# An antibody Fv against the SseB family protein of Streptacidiphilus

The target is an SseB family protein from Streptacidiphilus, possibly one domain of it.

Target sequence: MYAGRTAPGCLMDTFRRAVLLCPTEDREPLAVDDRGITWLLAFTTPAALARWAVARGDGAAPWEFARIDGARLLDVAAPEAGSPCGVAVDVGSDRPLLLPPVRGIVPDRVAVDEKNGAIAARRRVGL

Starting heavy and light variable domains, each numbered sequentially along its own chain: VH: QVQLQESGPGLVKPSETLSLTCTVSGYSIGIDYSWNWIRQPFGKGLEWMGYIFLGNTPYFNPSLKNRVTISRDTSKNQFSLKLSSVTAADTAVYYCARDGSKSPMDYWGQGTTVTVSS VL: DIQMTQSPSSLSASVGDRVTITCRASQDVSKYLNWYQQKPGKAPKLLIYYADSLQSGVPSRFSGSGSGTDYTFTISSLQPEDIATYFCQQSYLFSDTFGGGTKLEIK

Folding the sequences together gives this model.
């Protein structure tokens, strides 16, 4: 996974096939909220997950995690979030990747960059 | 306790690049929250300029996006603003701020005045 | 682009008065609407977030309400120390927009 640069079709295909480690709390994927967007956390390796956990200062306790492929994160988990939802990959590393809830990344029905404000407003209000 | 402090030149010549740094203490900037730049022309309202978030990906105010660069240096626990091609209209107090997980803009720097003048 | 219309732009009131300031967003901001107080020469201070949640350490005379596009900020009984400029801010999705501000003065 190459963070900070986008090779759209190739990078997206690689991500969608990848199996990510997604930390969980109470059997739910861990997320960070920002400006009404939910960001699901995903890690490409156990080492990346461990580095993030240490940087948070959460102590030495291991995180529980689920293994979820990238396609499922984008096509199932993100739409089920109840709000606009993207995926943040390898946060706390040198090369993190943000996959925002926009057309071409998540299904159009949950993308925030629909030009018609009525369509976008209906999706946000329905939450 | 989290503290933010702006630093940089107080005077910048027209057409040059304004460059400011925000130094953060009491929290690591590389793991969560968003780190913002906001400016306020003297006697006027606040203008959000942009922020950098989680994945080192900046987002900018569309009215400024062609002139604004925001970056971070996690080893120094700093994030920075560059504003290119400045004019007198860019004279303002510049603030850095952290956007909290529950309460946005919960920590602000004290602000630094930048004057654009010949 | 979400535009924020804040009114009034200035307000003069007496100690003990109920003060109301409004913000209207150009589109639904889903309660991602915050209120700040700014005293002269100081950085803004967050008072209310998510439309109606009081920030820790903020006096209970400050409150907010609203949803969708229309939001209201209230000071239930104005105090002398409440002289300031008040700003709303939408923080929905990838952007922020501040309202134009309301300068509050005591008669």
């Amino acid at each position: 996974m190459y963070a900070g640069r986008t090779a759209p079709g190739c990078l997206m295909d690689t991500f969608r096939r990848a199996v990510l480690l997604c930390p969980t709390e109470d059997r739910e994927p861990l997320a960070v909220d920002d400006r009404g967007i939910t960001w699901l956390l995903a890690f490409t390796t156990p080492a990346a997950l461990a580095r993030w956990a240490v940087a948070r200062g959460d102590g030495a306790a291991p995180w529980e995690f689920a293994r979820i492929d990238g396609a499922r994160l984008l096509d199932v988990a993100a739409p089920e979030a109840g709000s606009p939802c993207g995926v943040a990959v390898d946060v706390g590393s040198d090369r993190p990747l943000l996959l925002p809830p926009v057309r071409g990344i998540v299904p159009d029905r949950v993308a925030v960059d629909e030009k018609n404000g009525a369509i976008a407003a209906r999706r946000r209000v329905g939450l | 306790q989290v503290q933010l402090q702006e630093s940089g030149p107080g005077l910048v010549k027209p057409s040059e690049t304004l460059s400011l740094t925000c130094t953060v203490s009491g929290y690591s900037i590389g793991i969560d929250y968003s780190w913002n730049w906001i400016r306020q022309p003297f006697g006027k309202g606040l203008e959000w300029m942009g922020y950098i978030f989680l994945g080192n990906t900046p987002y900018f105010n569309p009215s400024l996006k062609n002139r604004v660069t925001i970056s971070r240096d996690t080893s120094k626990n700093q994030f920075s603003l560059k504003l290119s091609s400045v004019t007198a209209a860019d004279t303002a107090v510049y603030y850095c701020a952290r956007d909290g997980s529950k309460s946005p803009m919960d920590y602000w720097g004290q602000g630094t005045t930048v004057t654009v003048s010949s | 682009d979400i535009q924020m219309t804040q009114s009034p732009s200035s307000l003069s009131a007496s100690v003990g008065d109920r003060v109301t300031i409004t913000c209207r967003a150009s589109q639904d901001v889903s309660k991602y609407l915050n209120w700040y107080q700014q005293k002269p020469g100081k950085a803004p201070k967050l008072l209310i977030y998510y439309a109606d949640s009081l920030q820790s350490g903020v006096p209970s005379r400050f409150s907010g309400s609203g949803s969708g596009t229309d939001y209201t900020f209230t000071i239930s009984s104005l105090q002398p120390e409440d002289i300031a400029t008040y700003f709303c801010q939408q923080s929905y999705l990838f952007s922020d927009t501040f309202g134009g501000g309301t300068k509050l003065e005591i008669k």

Every structure here is computed, and every verdict on binding is read from those modelled complexes and the scores of their interfaces, not from an experiment.

## Light-chain CDR-L3 and heavy-chain CDR-H1

We begin with light p.Tyr92Ser, a single substitution in CDR-L3, tried on the starting design, which is our first incumbent. It ranks far worse in silico, so the starting design stays. Tyr92 makes only slight contact with target Arg35 and Gly36, and with Ser92 the model no longer settles on a trusted placement. Serine gives up a large aromatic ring, which may matter to the loop, but such light contacts don't explain so large a drop.

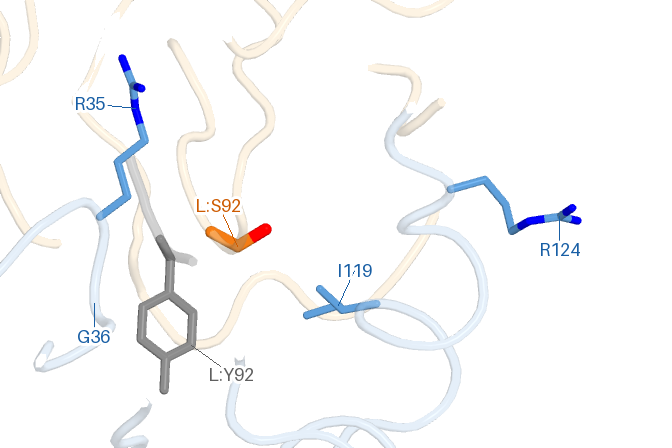
Light p.Tyr92Ser, with the old side chain in gray, the new one in orange and target residues, including Arg35 and Gly36, in blue. The close-ups each come from a single predicted structure, whose polar contacts are dashed; the text counts only contacts that most of the models share.

This round pairs heavy p.Asp32Thr in CDR-H1 with light p.Leu93Ser in CDR-L3. The pair is predicted to be strongly damaging, and the incumbent is kept. Asp32 only grazes target Arg56. Leu93 does more: its backbone hydrogen-bonds with the backbone of target Arg35, while its side chain sits against Ile37, Pro84 and Val112. Serine is too small and polar to replace that greasy contact, a likely part of the trouble, though the round can't separate the two substitutions.

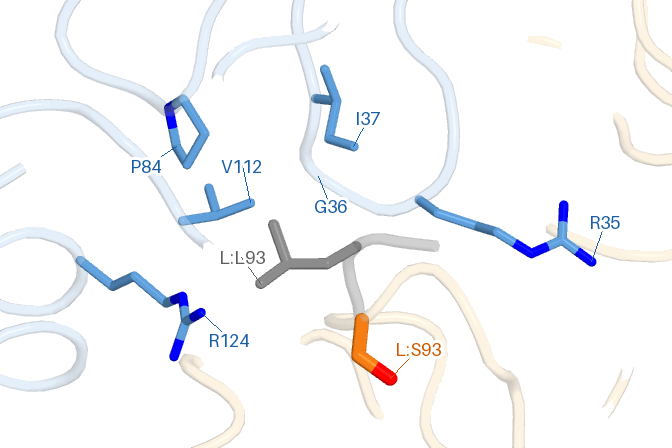
Light p.Leu93Ser, laid onto the earlier design's pose, near target Arg35, Ile37, Pro84 and Val112.

What if CDR-H1 gets a bigger side chain and CDR-L3 gets an acid? Heavy p.Ser34Tyr and light p.Ser91Asp go in together, and predicted binding is much weaker. The incumbent holds. Heavy Ser34 is hydrogen-bonded to target Asp34 and Arg35, whereas light Ser91 has only marginal contact with Arg35 and Gly36. Tyrosine can still hydrogen-bond, but it is far bulkier than serine, so crowding is one possible reason. The blame can't be divided between the two.

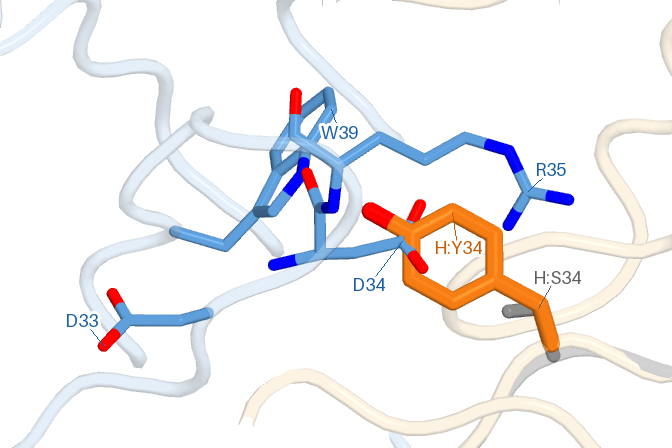
Heavy p.Ser34Tyr, laid onto the earlier design's pose, near target Asp33, Asp34, Arg35 and Trp39.

Heavy p.Asn36Gln and light p.Ser91Glu form another pair across the same two loops. Together they underperform the incumbent by a wide margin in silico and are dropped. Heavy Asn36 starts with a hydrogen bond to target Arg35. Glutamine keeps the amide but is longer, which may upset that contact. Light Glu91 brings a negative charge near a positive arginine, which sounds attractive, yet the modelled complex has no dependable arrangement in which to use it.

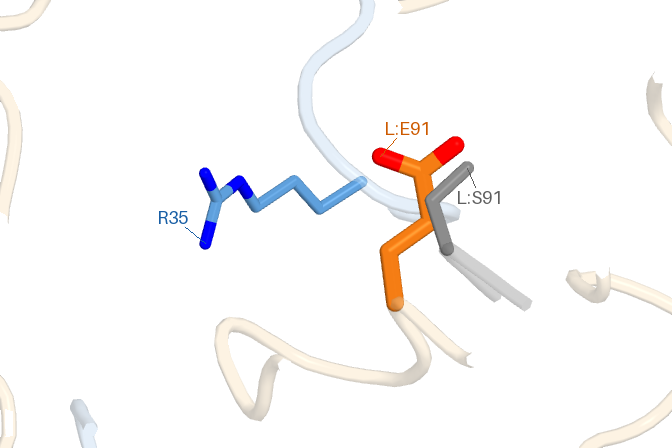
Light p.Ser91Glu beside target Arg35.

## CDR-L3 at Arg35, with CDR-H2 and CDR-H1

Now two neighbours in CDR-L3 change at once: light p.Ser95Gln and light p.Asp96Thr. The pair outperforms the incumbent in silico and is carried forward. That may surprise you, because Asp96 had a salt bridge with target Arg35, and Thr96 has only a hydrogen bond to it. Residue 95 touches Arg35 lightly before and after. The pose also shifts, and heavy Phe53 now reaches target Val32. That added nonpolar contact may help, but the contacts don't settle why the pair ranks better, or which substitution deserves the credit.

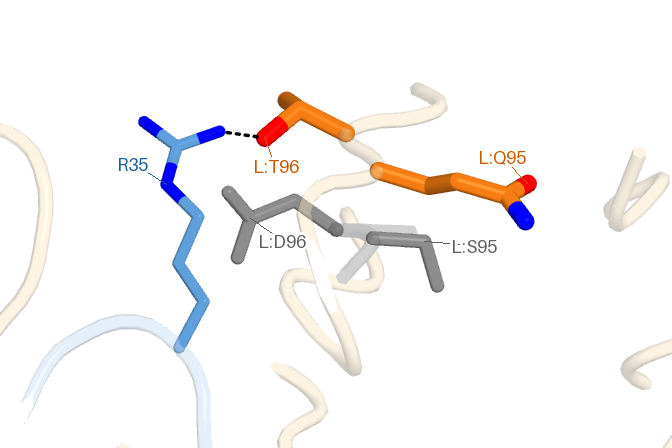
Light p.Asp96Thr and light p.Ser95Gln beside target Arg35.

On this new incumbent, heavy p.Pro58Gly in CDR-H2 is combined with light p.Ser91Asp. Predicted binding is stronger again, and both substitutions are kept. Neither residue makes much direct contact: Pro58 skims target Tyr2 and Leu98, Gly58 skims Tyr2 and Ala3, and Asp91 stays at the margin of Arg35. The larger changes are elsewhere. Heavy Ser34 trades its hydrogen bond to target Asp34 for one to Arg35, heavy Tyr51 loses its bond to Asp34, heavy Arg72 gains one to the backbone of target Ser93, and heavy Ser101 settles against Asp33. Placing an acid near Arg35 makes sense on charge, but the gain belongs to the pair.

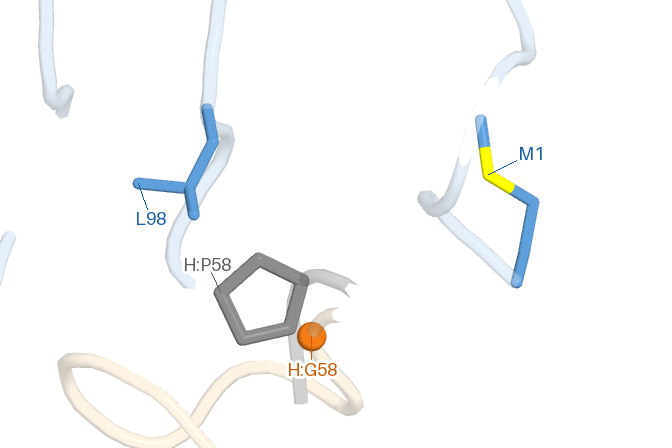
Heavy p.Pro58Gly near target Met1 and Leu98.

Heavy p.Ile31Ser in CDR-H1 is tried with light p.Asp91Gln. This combination is predicted to be badly damaging, so Ile31 and Asp91 both remain. Heavy Ile31 lies against target Ala55 and Arg56, and serine offers much less nonpolar surface there. Light Gln91 also gives up the negative charge near target Arg35. Either loss could contribute; with both made together, the model can't tell us how much.

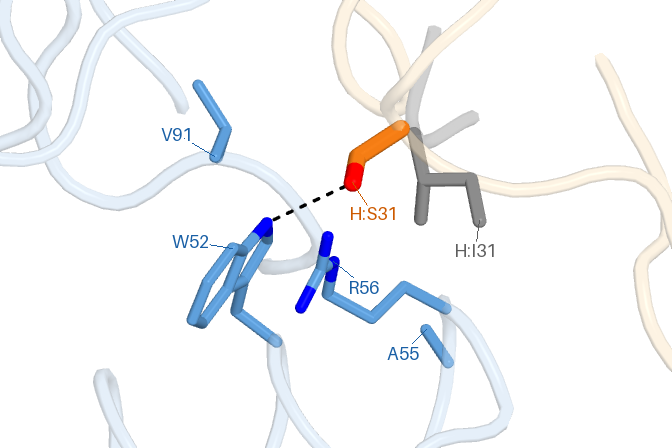
Heavy p.Ile31Ser near target Trp52, Ala55, Arg56 and Val91.

## Heavy-chain CDR-H2

Heavy p.Tyr51Gly stands alone, which makes it easier to read. It ranks far below the incumbent in silico and is discarded. Tyr51 both hydrogen-bonds to target Arg35 and lies against it. Glycine has no side chain to do either, and the complex loses its reliable predicted placement. The simplest inference is that this spot needs a side chain of some substance.

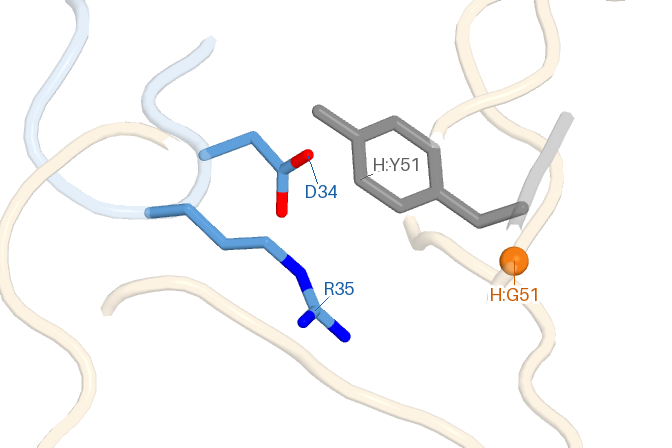
Heavy p.Tyr51Gly near target Asp34 and Arg35.

Further along the same loop we test heavy p.Gly58Asn, again alone. In silico it underperforms badly, and Gly58 stays. The glycine has only fleeting contact with target Tyr2 and Ala3, so no strong interaction is being removed. Asparagine adds size and polarity, and there may be little room for it in this pose, but the contacts themselves offer no firm explanation.

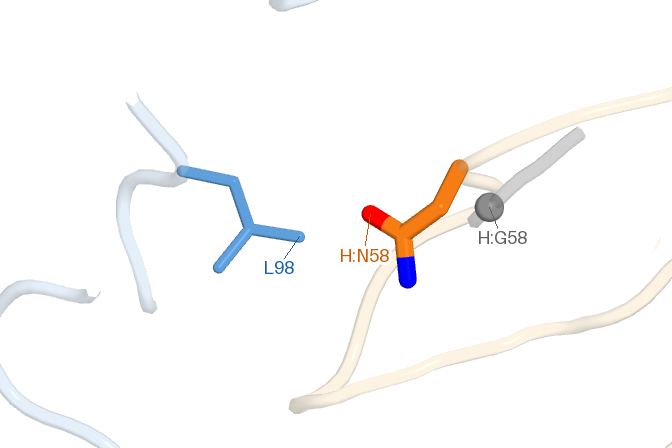
Heavy p.Gly58Asn near target Leu98.

One residue back, heavy p.Thr57Leu replaces a small, partly polar side chain with a larger greasy one. The prediction is much weaker binding, and the incumbent survives. Thr57 brushes target Tyr2 and little else. With Met1, Pro96 and Leu98 nearby, leucine might look like a natural fit, yet no convincing pose emerges. Its extra bulk is a plausible reason.

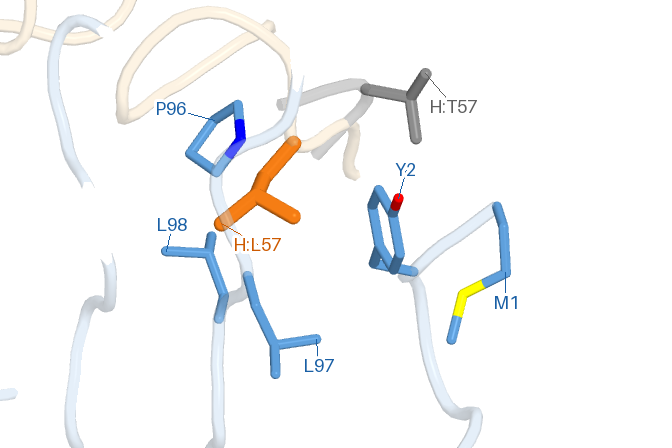
Heavy p.Thr57Leu, laid onto the earlier design's pose, near target Met1, Tyr2, Pro96 and Leu98.

Heavy p.Phe53Trp is joined by light p.Leu93Ser, the CDR-L3 substitution we have already met in another pairing. The two together are predicted to be severely damaging, and neither is kept. Heavy Phe53 is well buried in contacts, against target Val32, Asp34, Trp39 and Leu98. Tryptophan is aromatic too, but larger, and may not fit the same space. Leu93 still contacts Ile37, Pro84 and Val112 here, so its loss could hurt as well.

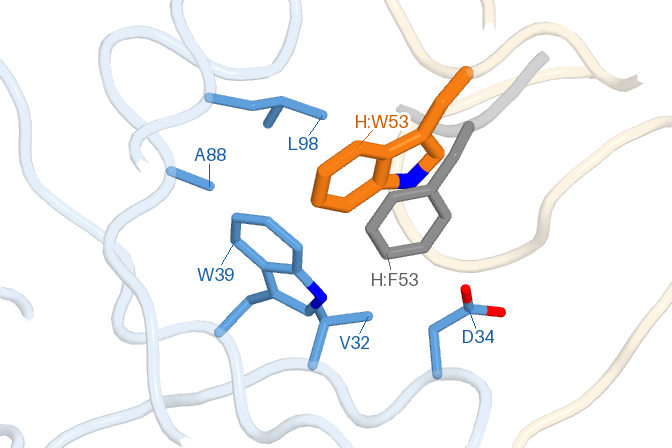
Heavy p.Phe53Trp, laid onto the earlier design's pose, near target Val32, Asp34, Trp39, Ala88 and Leu98.

## Around Arg35 and Asp34, from both chains

Heavy p.Ser34Gln and light p.Tyr92Arg come as a pair. They rank far worse in silico, leaving the incumbent untouched. Heavy Ser34 currently hydrogen-bonds to target Arg35, and light Tyr92 sits loosely by Arg35 and Pro84. An arginine at light 92 puts positive charge near positive charge, an unfavourable start, while glutamine at heavy 34 is bulkier than serine. The pairing leaves their separate effects unknown.

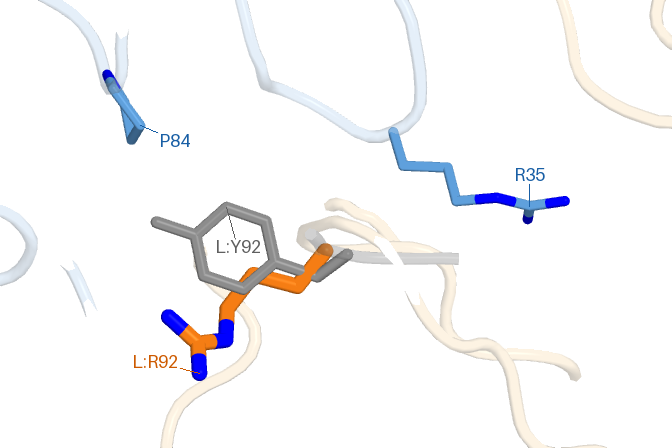
Light p.Tyr92Arg, laid onto the earlier design's pose, near target Arg35 and Pro84.

Heavy p.Tyr51Arg returns alone to the position where glycine was tried. It is predicted to be advantageous and becomes the incumbent. On paper it looks awkward: the hydrogen bond to target Arg35 goes, and a like charge now sits close to it. Still, Arg51 keeps lying against Arg35, so it fills space that glycine left empty. In the shifted pose, heavy Ser34 bonds to target Asp34 through both backbone and side chain, giving up its bond to Arg35, and heavy Ile31 moves from Arg56 to Trp52. Phe53 loses Val32. These exchanges accompany the better ranking, but don't prove its cause.

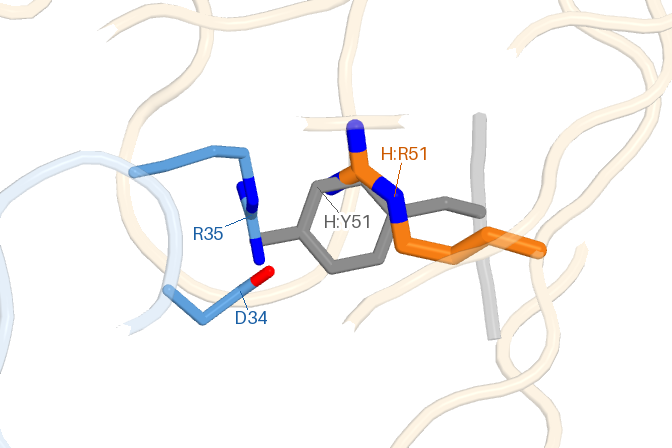
Heavy p.Tyr51Arg near target Asp34 and Arg35.

Heavy p.Phe53His meets light p.Asp91Tyr in this round. The result is far weaker predicted binding, and both original residues stay. Phe53 rests against target Asp34, Trp39 and Leu98, where histidine is smaller and more polar. Light Asp91, meanwhile, now has a salt bridge with target Arg35, and tyrosine can't supply that negative charge. Both substitutions give something up, and we can't weigh one against the other.

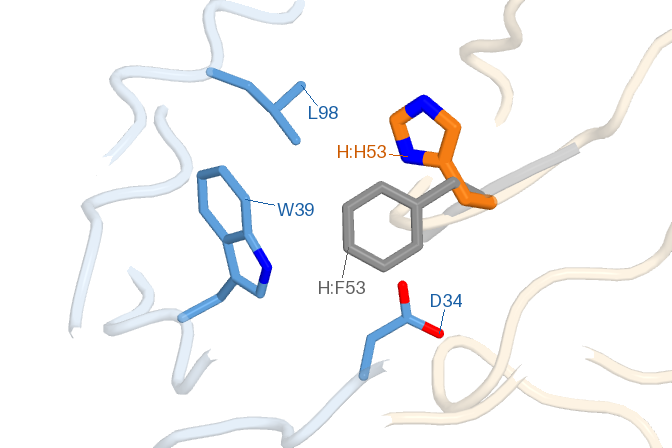
Heavy p.Phe53His, laid onto the earlier design's pose, near target Asp34, Trp39 and Leu98.

## The interface edge: heavy Thr57, light Tyr32 and light Tyr92

Heavy p.Thr57Asn tests a polar replacement where leucine went before. It too ranks far worse in silico, and threonine remains. Here Thr57 contacts target Met1; Asn57 reaches Pro96 and Leu98 instead. As the pose shifts, heavy Ser34 exchanges both bonds to Asp34 for one to Arg35, heavy Leu54 loses Leu98, and light Tyr32 picks up Arg35 and Gly36. Asparagine and leucine differ in polarity but are both larger than threonine, so size is the reason that fits both results.

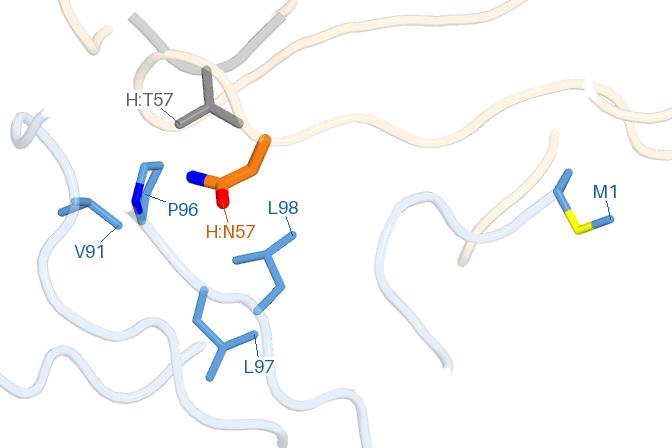
Heavy p.Thr57Asn near target Met1, Val91, Pro96 and Leu98.

Light p.Tyr32His is a lone substitution in CDR-L1. Its predicted effect is strongly damaging, and the incumbent keeps its tyrosine. Tyr32 lies against target Val112, while His32 lies against Arg35. The shifted pose gains contacts from light Leu93 to Arg35 and Ile37, and from heavy Thr57 to Leu98. It loses the backbone bond from heavy Ser34 to Asp34, the bond between the backbones of heavy Gly100 and Arg35, and the contact of heavy Asp99 against Arg35. Histidine is smaller and more polar than tyrosine, perhaps a poorer partner for valine.

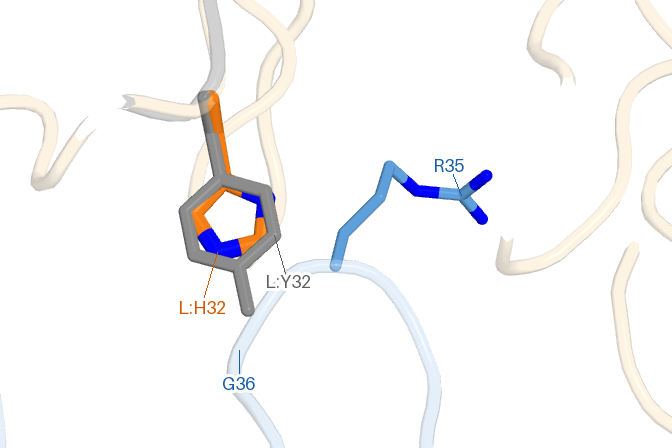
Light p.Tyr32His, with the old binder laid onto the new pose, near target Arg35 and Gly36.

Heavy p.Arg51Trp and light p.Tyr92Pro are made together. They underperform heavily in silico, and the incumbent stands. Heavy Arg51 lies along target Arg35 despite the like charge; tryptophan is bulky and uncharged. Light Tyr92 has loose contact with Val102, Val112 and Asp113, and proline removes its aromatic ring. The model finds no trustworthy pose for the pair, and the contacts don't say which change matters more.

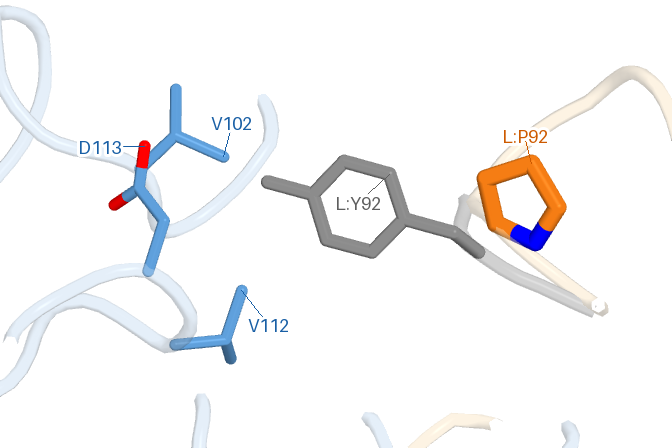
Light p.Tyr92Pro, laid onto the earlier design's pose, near target Val102, Val112 and Asp113.

## The overall best design

The incumbent set by heavy p.Tyr51Arg is the overall best. It combines that substitution with heavy p.Pro58Gly and light p.Ser91Asp, p.Ser95Gln and p.Asp96Thr. It ranks far better than the starting design in silico, although confidence in its modelled interface is only moderate.

Final heavy and light variable domains: VH: QVQLQESGPGLVKPSETLSLTCTVSGYSIGIDYSWNWIRQPFGKGLEWMGRIFLGNTGYFNPSLKNRVTISRDTSKNQFSLKLSSVTAADTAVYYCARDGSKSPMDYWGQGTTVTVSS VL: DIQMTQSPSSLSASVGDRVTITCRASQDVSKYLNWYQQKPGKAPKLLIYYADSLQSGVPSRFSGSGSGTDYTFTISSLQPEDIATYFCQQDYLFQTTFGGGTKLEIK

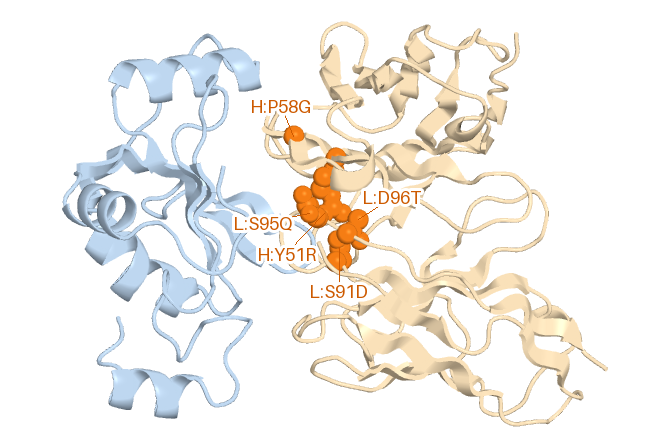
The whole final complex, with the target in pale blue, the binder in pale orange and the side chains that differ from the start as orange spheres.

## What this target wants from a binder

The predictions favor a binder that brings negative charge to target Arg35. Heavy Asp99 and light Asp91 both form salt bridges with it in the final model. Asp99 was never varied, and the evidence for Asp91 comes only from paired substitutions. Nor is an acid needed everywhere nearby: light Thr96 belongs to a pair that improved the ranking. Heavy 51 favors a substantial side chain, with arginine ahead of tyrosine and glycine poor; tryptophan failed only in company.

Beside that charged patch, the target offers a nonpolar surface. Heavy Phe53 meets Trp39 and Leu98, Leu54 meets Val32, Val91 and Leu98, and Ile31 meets Trp52. On the light chain, Phe94 reaches Trp39, Leu98 and Pro100, and Leu93 reaches Pro100 and Val102. Keeping these side chains nonpolar is the safer reading, though the replacements at 31, 53 and 93 were all tested in pairs, and Leu54 and Phe94 were not tested.

Small residues suit the tighter places. Heavy Thr57 is preferred over both leucine and asparagine, and Gly58 over asparagine. Heavy Ser34 bonds to target Asp34, and its larger replacements failed, but always with a partner. At light 32 and 92, tyrosine is favored: histidine at 32 and serine at 92 each did badly alone. What the predictions advise against is added bulk at heavy 57 and 58, an empty heavy 51, and the loss of either light-chain tyrosine.